An antibody Fv against a charged patch on a DUF3253 protein

Charged side chains are comfortable in water, and a binder that covers them has to replace the interactions they give up. That was the problem posed by this site on a DUF3253 domain-containing protein from Caulobacteraceae, where acids and arginines sat among small nonpolar residues on helices and loops.

Target sequence: MAVDMEAVILEVVSALPPGKSASSEEVARAADPENWRRLTGHVRGAAKGLARQGRIVILRHGKPADPETFKGVYRLRLPDAG

Starting heavy and light variable domains: VH: QVQLVQSGAEVKKPGSSVKVSCKASGYNFSSYGYSWVRQAPGQGLEYLGYINVLTDSRNYNEKFKGRVTITADKSTSTAYMELSSLRSEDTAVYYCARREYDYLTGSVVFVWGQGTMVTVSS VL: DVVMTQSPLSLPVTLGQPASISCRSSQSLVDFDGDNNLNWFQQRPGQSPRRLIYKASDRDSGVPDRFSGSGSGTDFTLKISRVEAEDVGVYYCMQYVEGPFTFGQGTKLEIK

Computed backbone of the complex, before any changes:
């Protein structure tokens, strides 16, 4: 897989209107709309890396989740300013 | 402005090959995927295949498997479609299209080239 | 592959009258977010296709409000409330829920 998924995530979440988040499906479809299902694991891995660095927030049920332990459906956004 | 400019019309004999180019300008060529679609006279649109330059993925319509090759050249920002073993029924206008999933609207956006007429006749 | 079926394939209409085009898919076009992944395109003679409607019902920028889309799941409709001379062309539905993206056969709209 030659795609820089961290860059894709950052581009997607940086373009979101205030108060919005993106699903992992939306990120995968932004990278490859025809084959996005094969990318969902790659998105999850990249999201964990970015969240560990504090560059994005992983959301479960509208609340920040621990990038090391979260499971199930999630969304992504930029951290709150300040 | 995003533009896709295709190579000019071609007249080919049966059994030969054609390679149609699709040059992108006004954006990052390597961030997107490119589909090829054709339309025979009086007929509907028919998918040939795609290449996603960002993810390095490819797919071809099974009908054309073995006759269609789709490639991309990052250094010239150009996608290509080559159709071999041409037949008269391959006479059509060939379109390239950039596909982008717009996550803000939840839709796939197409930027179409102008089309390339390929005529296959004796 | 998802099969898209349009009807009618030929649609002669009197200027100023309504037109209706049906599209059916072989499987649901509803995605994880609950949205219908269906585009409608207009192709005027000699031109590349132009998107009219996305998500089955949302008009694209610059598309006149006489065009409307409706439907959900597997059954979709494009309506033109009053046909104008510039509406002549072929109309296609297209699914984008999964690759390969597939088109209906097209509906040729003509002024009679």
């Amino acid at each position: 897989m030659a795609v820089d998924m961290e860059a894709v995530i950052l581009e997607v979440v940086s373009a979101l209107p205030p108060g919005k988040s993106a699903s992992s499906e939306e990120v995968a479809r932004a990278a490859d709309p025809e084959n996005w299902r094969r990318l969902t694991g790659h998105v999850r891995g990249a999201a964990k890396g970015l969240a560990r660095q504090g560059r994005i927030v992983i959301l479960r049920h509208g609340k920040p989740a621990d990038p090391e332990t979260f499971k199930g459906v999630y969304r992504l956004r930029l951290p709150d300013a300040g | 402005q995003v533009q896709l400019v295709q190579s000019g019309a071609e007249v080919k004999k049966p059994g030969s090959s054609v390679k149609v180019s699709c040059k992108a300008s006004g954006y990052n060529f390597s961030s997107y995927g490119y589909s090829w679609v054709r339309q025979a006279p009086g007929q509907g649109l028919e998918y040939l295949g795609y290449i996603n330059v960002l993810t390095d993925s490819r797919n071809y319509n099974e009908k054309f498997k073995g006759r269609v090759t789709i490639t991309a050249d990052k250094s010239t920002s150009t996608a290509y479609m080559e159709l071999s073993s041409l037949r008269s029924e391959d006479t059509a206008v060939y379109y390239c299209a950039r596909r982008e999933y717009d996550y803000l609207t939840g839709s796939v956006v197409f930027v179409w080239g102008q089309g390339t007429m390929v005529t296959v006749s004796s | 592959d998802v099969v898209m079926t349009q009807s009618p394939l030929s649609l002669p209409v009197t200027l100023g009258q309504p037109a209706s085009i049906s599209c059916r898919s072989s499987q649901s076009l509803v995605d994880f977010d609950g949205d219908n992944n269906l585009n409608w395109f207009q192709q005027r003679p000699g031109q590349s296709p132009r998107r009219l409607i996305y998500k089955a019902s949302d008009r694209d920028s610059g598309v006149p409000d006489r065009f409307s889309g409706s439907g959900s799941g597997t059954d979709f409709t494009l309506k033109i409330s009053r046909v104008e001379a510039e509406d002549v062309g072929v109309y296609y539905c297209m699914q984008y829920v999964e690759g390969p993206f597939t088109f209906g056969q097209g509906t040729k709209l003509e002024i009679k």

All structures here were modeled, and the binding outcomes were predicted from them rather than measured. Numbering runs sequentially along each chain, without an antibody scheme. Each step altered the parent sequence, meaning the best design up to that point.

Step 1 introduced heavy S35R, and the binder was predicted to bind far less readily. Heavy Ser35, in CDR-H1, had only grazed target Glu34. The variant could not be placed reliably, but arginine may simply have been too large for the space, however attractive the nearby acid.

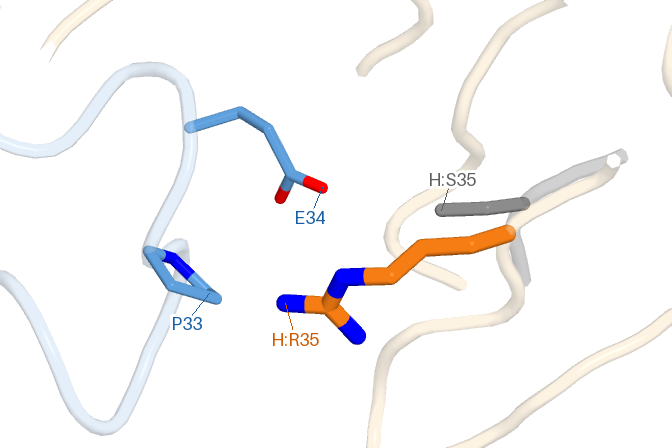
Heavy S35R overlaid on the parent pose near target Pro33 and Glu34, with the old side chain gray, the new one orange and target residues blue. In every panel, a dashed line is a polar contact in that particular model; the text follows the consensus of the predictions, so the two can differ.

In step 2, light F101Q made the binder inferior to the parent sequence in predicted binding. The CDR-L3 ring had rested against target Pro33 and Glu34. Glutamine's position was uncertain, though a polar amide was probably a poorer cover for proline's hydrocarbon ring.

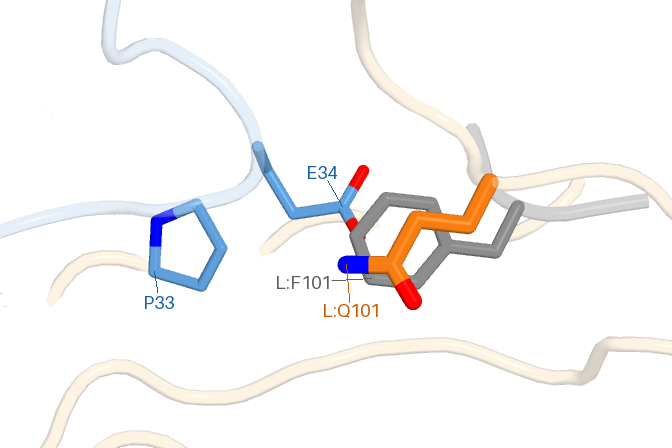
Light F101Q beside target Pro33 and Glu34.

The heavy Y50E variant of step 3 was expected to bind much more weakly. Heavy Tyr50, in CDR-H2, had lain against target Glu34 and hydrogen-bonded to target Asn35. No dependable complex emerged, plausibly because the substitution removed the ring and put one acid beside another.

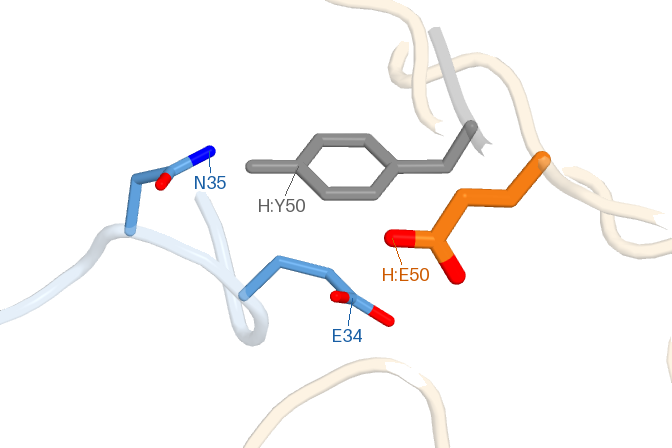
Heavy Y50E beside target Glu34 and Asn35.

In step 4, light G99N sharply lowered predicted binding. This CDR-L3 glycine had made only glancing contact with target Glu34, and the variant had no settled pose, so contacts explained little. Glycine fits tight spaces and unusual backbone bends, and either might have mattered.

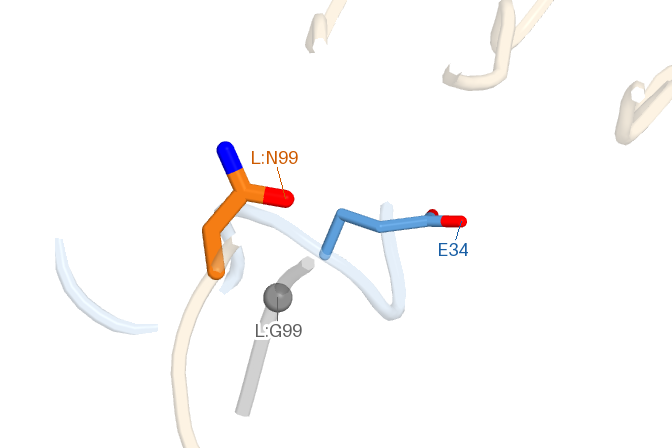
Light G99N overlaid on the parent pose near target Glu34.

With heavy Y50N and light F101Y in step 5, the modeled binder engaged the target far less readily. Both original rings had touched target Glu34, and neither replacement could be located with confidence. Asparagine perhaps lacked the reach of heavy Tyr50, or the added hydroxyl fitted badly near target Pro33.

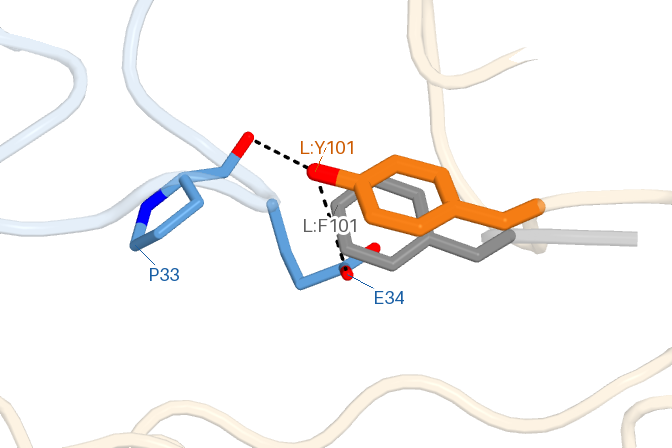
Light F101Y beside target Pro33 and Glu34.

Step 6 paired heavy Y101I with light F32R, leaving predicted binding far inferior to that of the parent sequence. Heavy Tyr101, in CDR-H3, had spread across target Glu26, Arg29 and Ala30, whereas light Phe32, in CDR-L1, had just brushed target Glu25. Losing the broad tyrosine face was a plausible cause, but the pose was unresolved and the arginine could also have contributed.

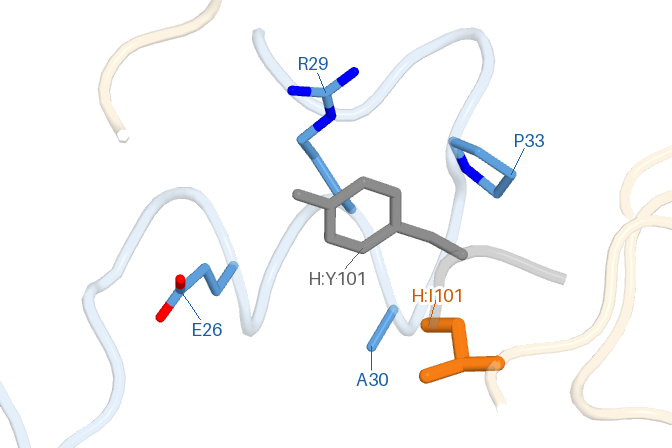
Heavy Y101I overlaid on the parent pose near target Glu26, Arg29 and Ala30.

The step 7 variant, heavy Y103L with light F101L, was expected to bind about as well as the parent sequence. Heavy Tyr103 had touched target Val12 and Ala15, while its replacement touched target Val12 and Glu26. Light Leu101 gave up target Pro33 but stayed against target Glu34, adding a backbone hydrogen bond there. Meanwhile heavy Tyr101 lost its packing with target Glu26 and Ala30. Gains and losses seemingly balanced, and the pair was not kept.

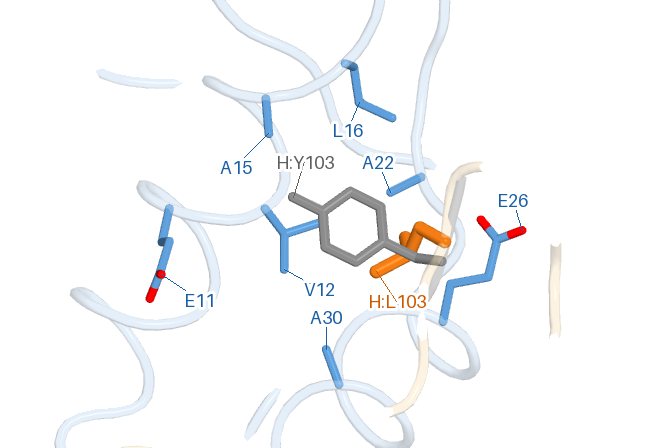
Heavy Y103L among target Val12, Ala15 and Glu26.

In step 8, light G99R greatly reduced predicted binding. Where glycine had skimmed target Glu34, arginine offered an opposite charge, yet it produced no trustworthy pose. Together with the asparagine result, this suggested a need for glycine's size or flexibility.

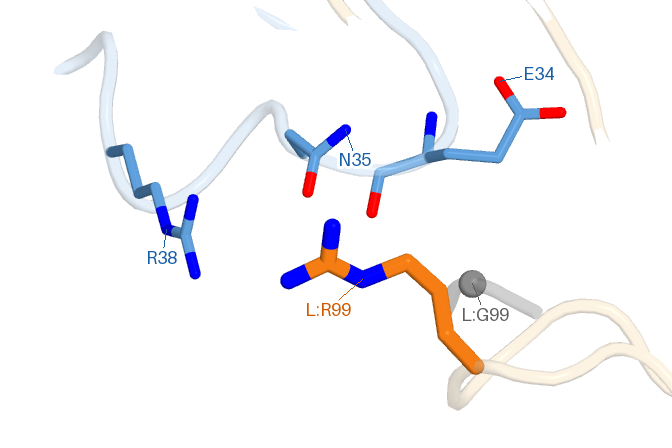
Light G99R overlaid on the parent pose near target Glu34, Asn35 and Arg38.

Carrying heavy L54F and light F101R, the step 9 binder was predicted to bind far less readily. Heavy Leu54, in CDR-H2, had nestled against target Val3 and Ala31, and light Phe101 against target Pro33 and Glu34. The new arrangement was unclear. Bulk at the first site or charge at the second could have spoiled the fit.

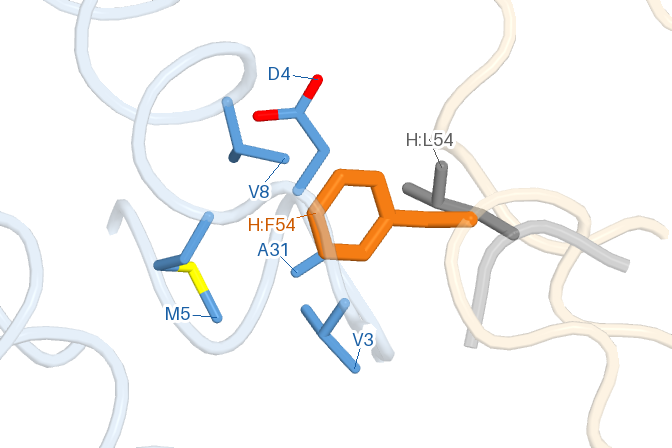
Heavy L54F near target Val3, Val8 and Ala31.

In step 10, heavy V108Y made the modeled binder much inferior to the parent sequence. This CDR-H3 valine had scarcely reached target Pro33, so there was little contact to lose. Tyrosine may have crowded its neighbors, although no reliable structure was available to show it.

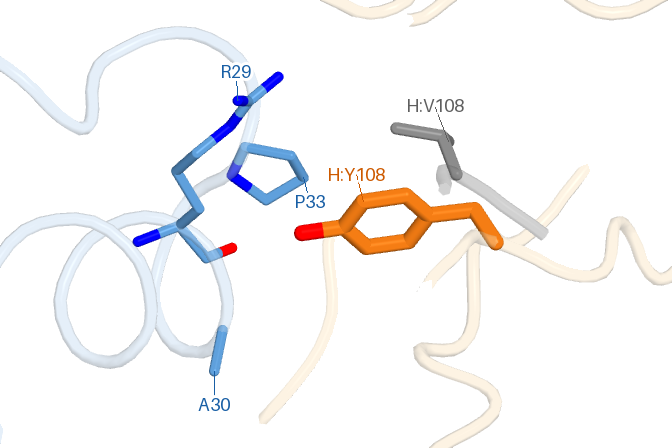
Heavy V108Y overlaid on the parent pose near target Arg29, Ala30 and Pro33.

The heavy Y101E variant of step 11 was expected to show far weaker binding. Glutamate might have paired with target Arg29, but no convincing pose formed. As with isoleucine, the likely loss was the ring spanning target Glu26, Arg29 and Ala30, perhaps compounded here by repulsion between acids.

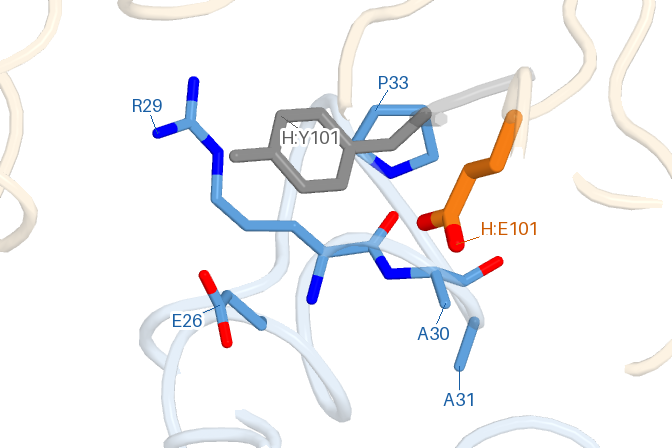
Heavy Y101E overlaid on the parent pose near target Glu26, Arg29 and Ala30.

In step 12, heavy E100S and light F32S together raised predicted binding greatly. Heavy Glu100, in CDR-H3, had lacked a consistent target partner, and its replacement lightly touched target Pro33. Light Ser32 hydrogen-bonded to target Glu25, which phenylalanine had only brushed, while heavy Tyr50 lost its bond to target Asn35. Removing a spare negative charge near an acid-rich surface could have helped, as could giving a carboxylate a hydroxyl partner. Neither substitution was tested alone, and both entered the parent sequence.

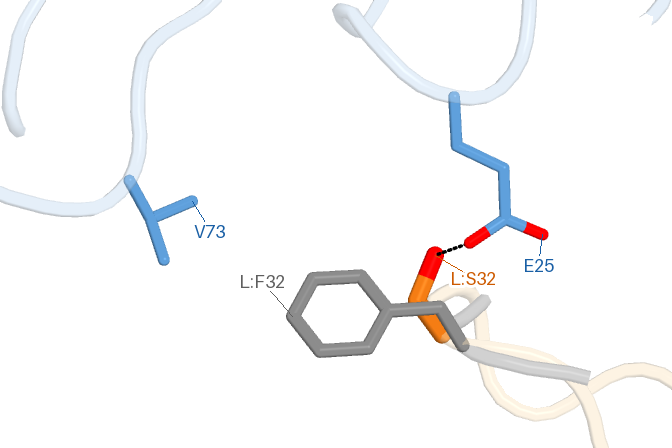
Light F32S near target Glu25 and Val73.

Step 13 brought in heavy T55K and light D33R, and the binder was predicted to bind less readily. Heavy Thr55 had touched target Ala31 and Asp32, hydrogen-bonding to the latter, whereas lysine lay against target Met1 and Val3. Heavy Leu54 also lost target Ala31, and heavy Ser57 its bond to target Asp32. Light Arg33 turned a like-charge approach to target Glu26 into packing and a salt bridge, but gave up the aspartate's bridge to target Arg75. The disturbance in CDR-H2 may have outweighed any benefit, and the pair was dropped.

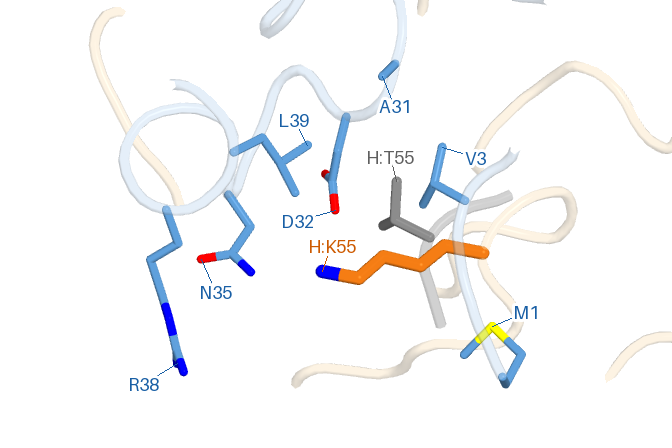
Heavy T55K near target Met1, Val3, Ala31 and Asp32.

In step 14, heavy Y103V made the binder superior to the parent sequence in predicted binding. Tyrosine had covered target Val12, Ala15 and Ala30, while valine sat against target Val12 and Glu26. A compact nonpolar group perhaps fitted these helices more comfortably. Leucine had reached the same partners without a gain, though alongside another substitution and in a different parent, so contacts were not the whole explanation. Valine was carried forward.

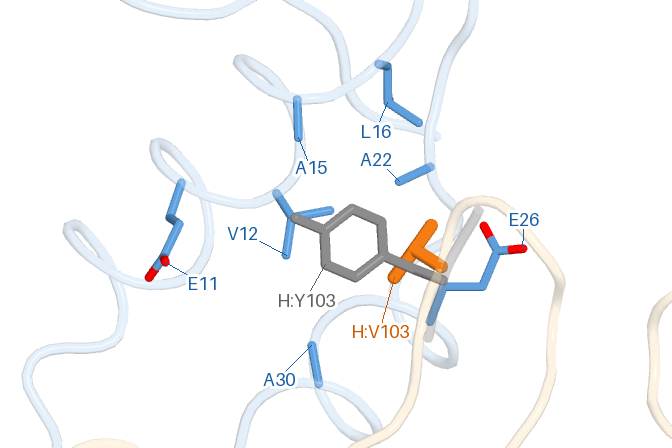
Heavy Y103V among target Val12, Ala15, Glu26 and Ala30.

The step 15 variant, heavy V103K with light D31K, was expected to bind far more weakly. Heavy Lys103 left target Val12 and Glu26 for faint contact with target Ala7 and Arg55. Light Asp31 had formed a salt bridge with target Arg29, but its replacement ended up near the like charge of target Lys20. The whole binder shifted, breaking contacts from heavy Tyr47, Tyr50 and Thr55 to target Glu34, Asp32 and Val3, respectively. Either lysine could have dislodged it, and neither was kept.

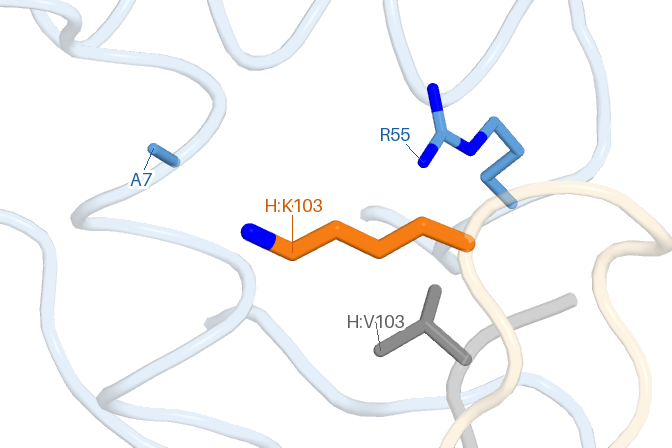
Heavy V103K near target Ala7 and Arg55, with the parent binder overlaid on the new pose.

In step 16, heavy R99V raised predicted binding. This CDR-H3 arginine had formed a salt bridge with target Glu34, and valine instead pressed against target Pro33. Burying a long, charged side chain may have cost more than the bridge repaid, particularly as heavy Tyr47 and Asn59 supplied hydrogen bonds to target Glu34 in the new complex. The substitution was retained.

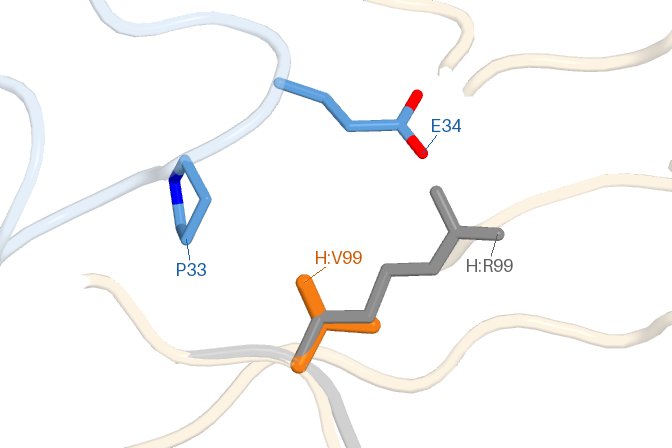
Heavy R99V beside target Pro33 and Glu34.

The best design overall combined heavy R99V, E100S and Y103V with light F32S. Its interface was modeled with confidence, and its predicted binding ranked far above that of the start.

Final sequence: VH: QVQLVQSGAEVKKPGSSVKVSCKASGYNFSSYGYSWVRQAPGQGLEYLGYINVLTDSRNYNEKFKGRVTITADKSTSTAYMELSSLRSEDTAVYYCARVSYDVLTGSVVFVWGQGTMVTVSS VL: DVVMTQSPLSLPVTLGQPASISCRSSQSLVDSDGDNNLNWFQQRPGQSPRRLIYKASDRDSGVPDRFSGSGSGTDFTLKISRVEAEDVGVYYCMQYVEGPFTFGQGTKLEIK

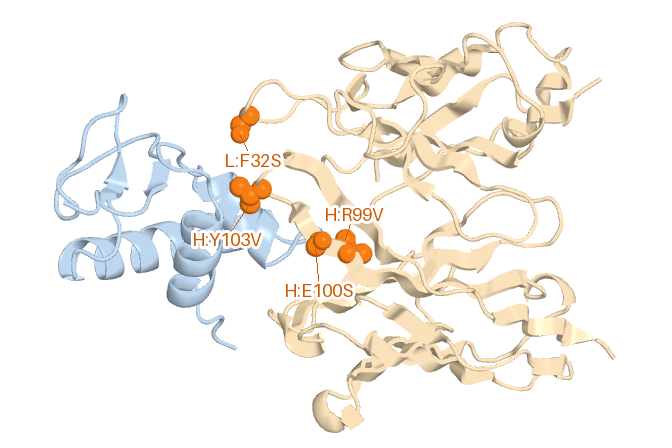
The final complex, with the target pale blue, the binder pale orange and side chains that differ from the start as orange spheres.

The predictions favored a binder that surrounded the target's Asp32 to Asn35 loop with uncharged side chains. Heavy Tyr47, Tyr50, Thr55, Ser57 and Asn59 provided hydrogen bonds, while heavy Val99 and light Phe101 gave target Pro33 nonpolar cover. Along the helices, they favored a broad ring at heavy 101 and a compact hydrophobic residue at heavy 103. In the best model, light Asp31 and Asn37 held target Arg29, and the paired serines at light 32 and heavy 100 gave target Glu25 a hydroxyl and removed an acid with no target partner.

The predictions disfavored acids in place of the tyrosines at heavy 50 and 101, bulky residues at heavy 35 and 108, a polar amide at light 101, and both replacements for light Gly99. They also gave no support to adding positive charge simply because the site was rich in acids: every variant that introduced lysine or arginine ranked below its parent sequence.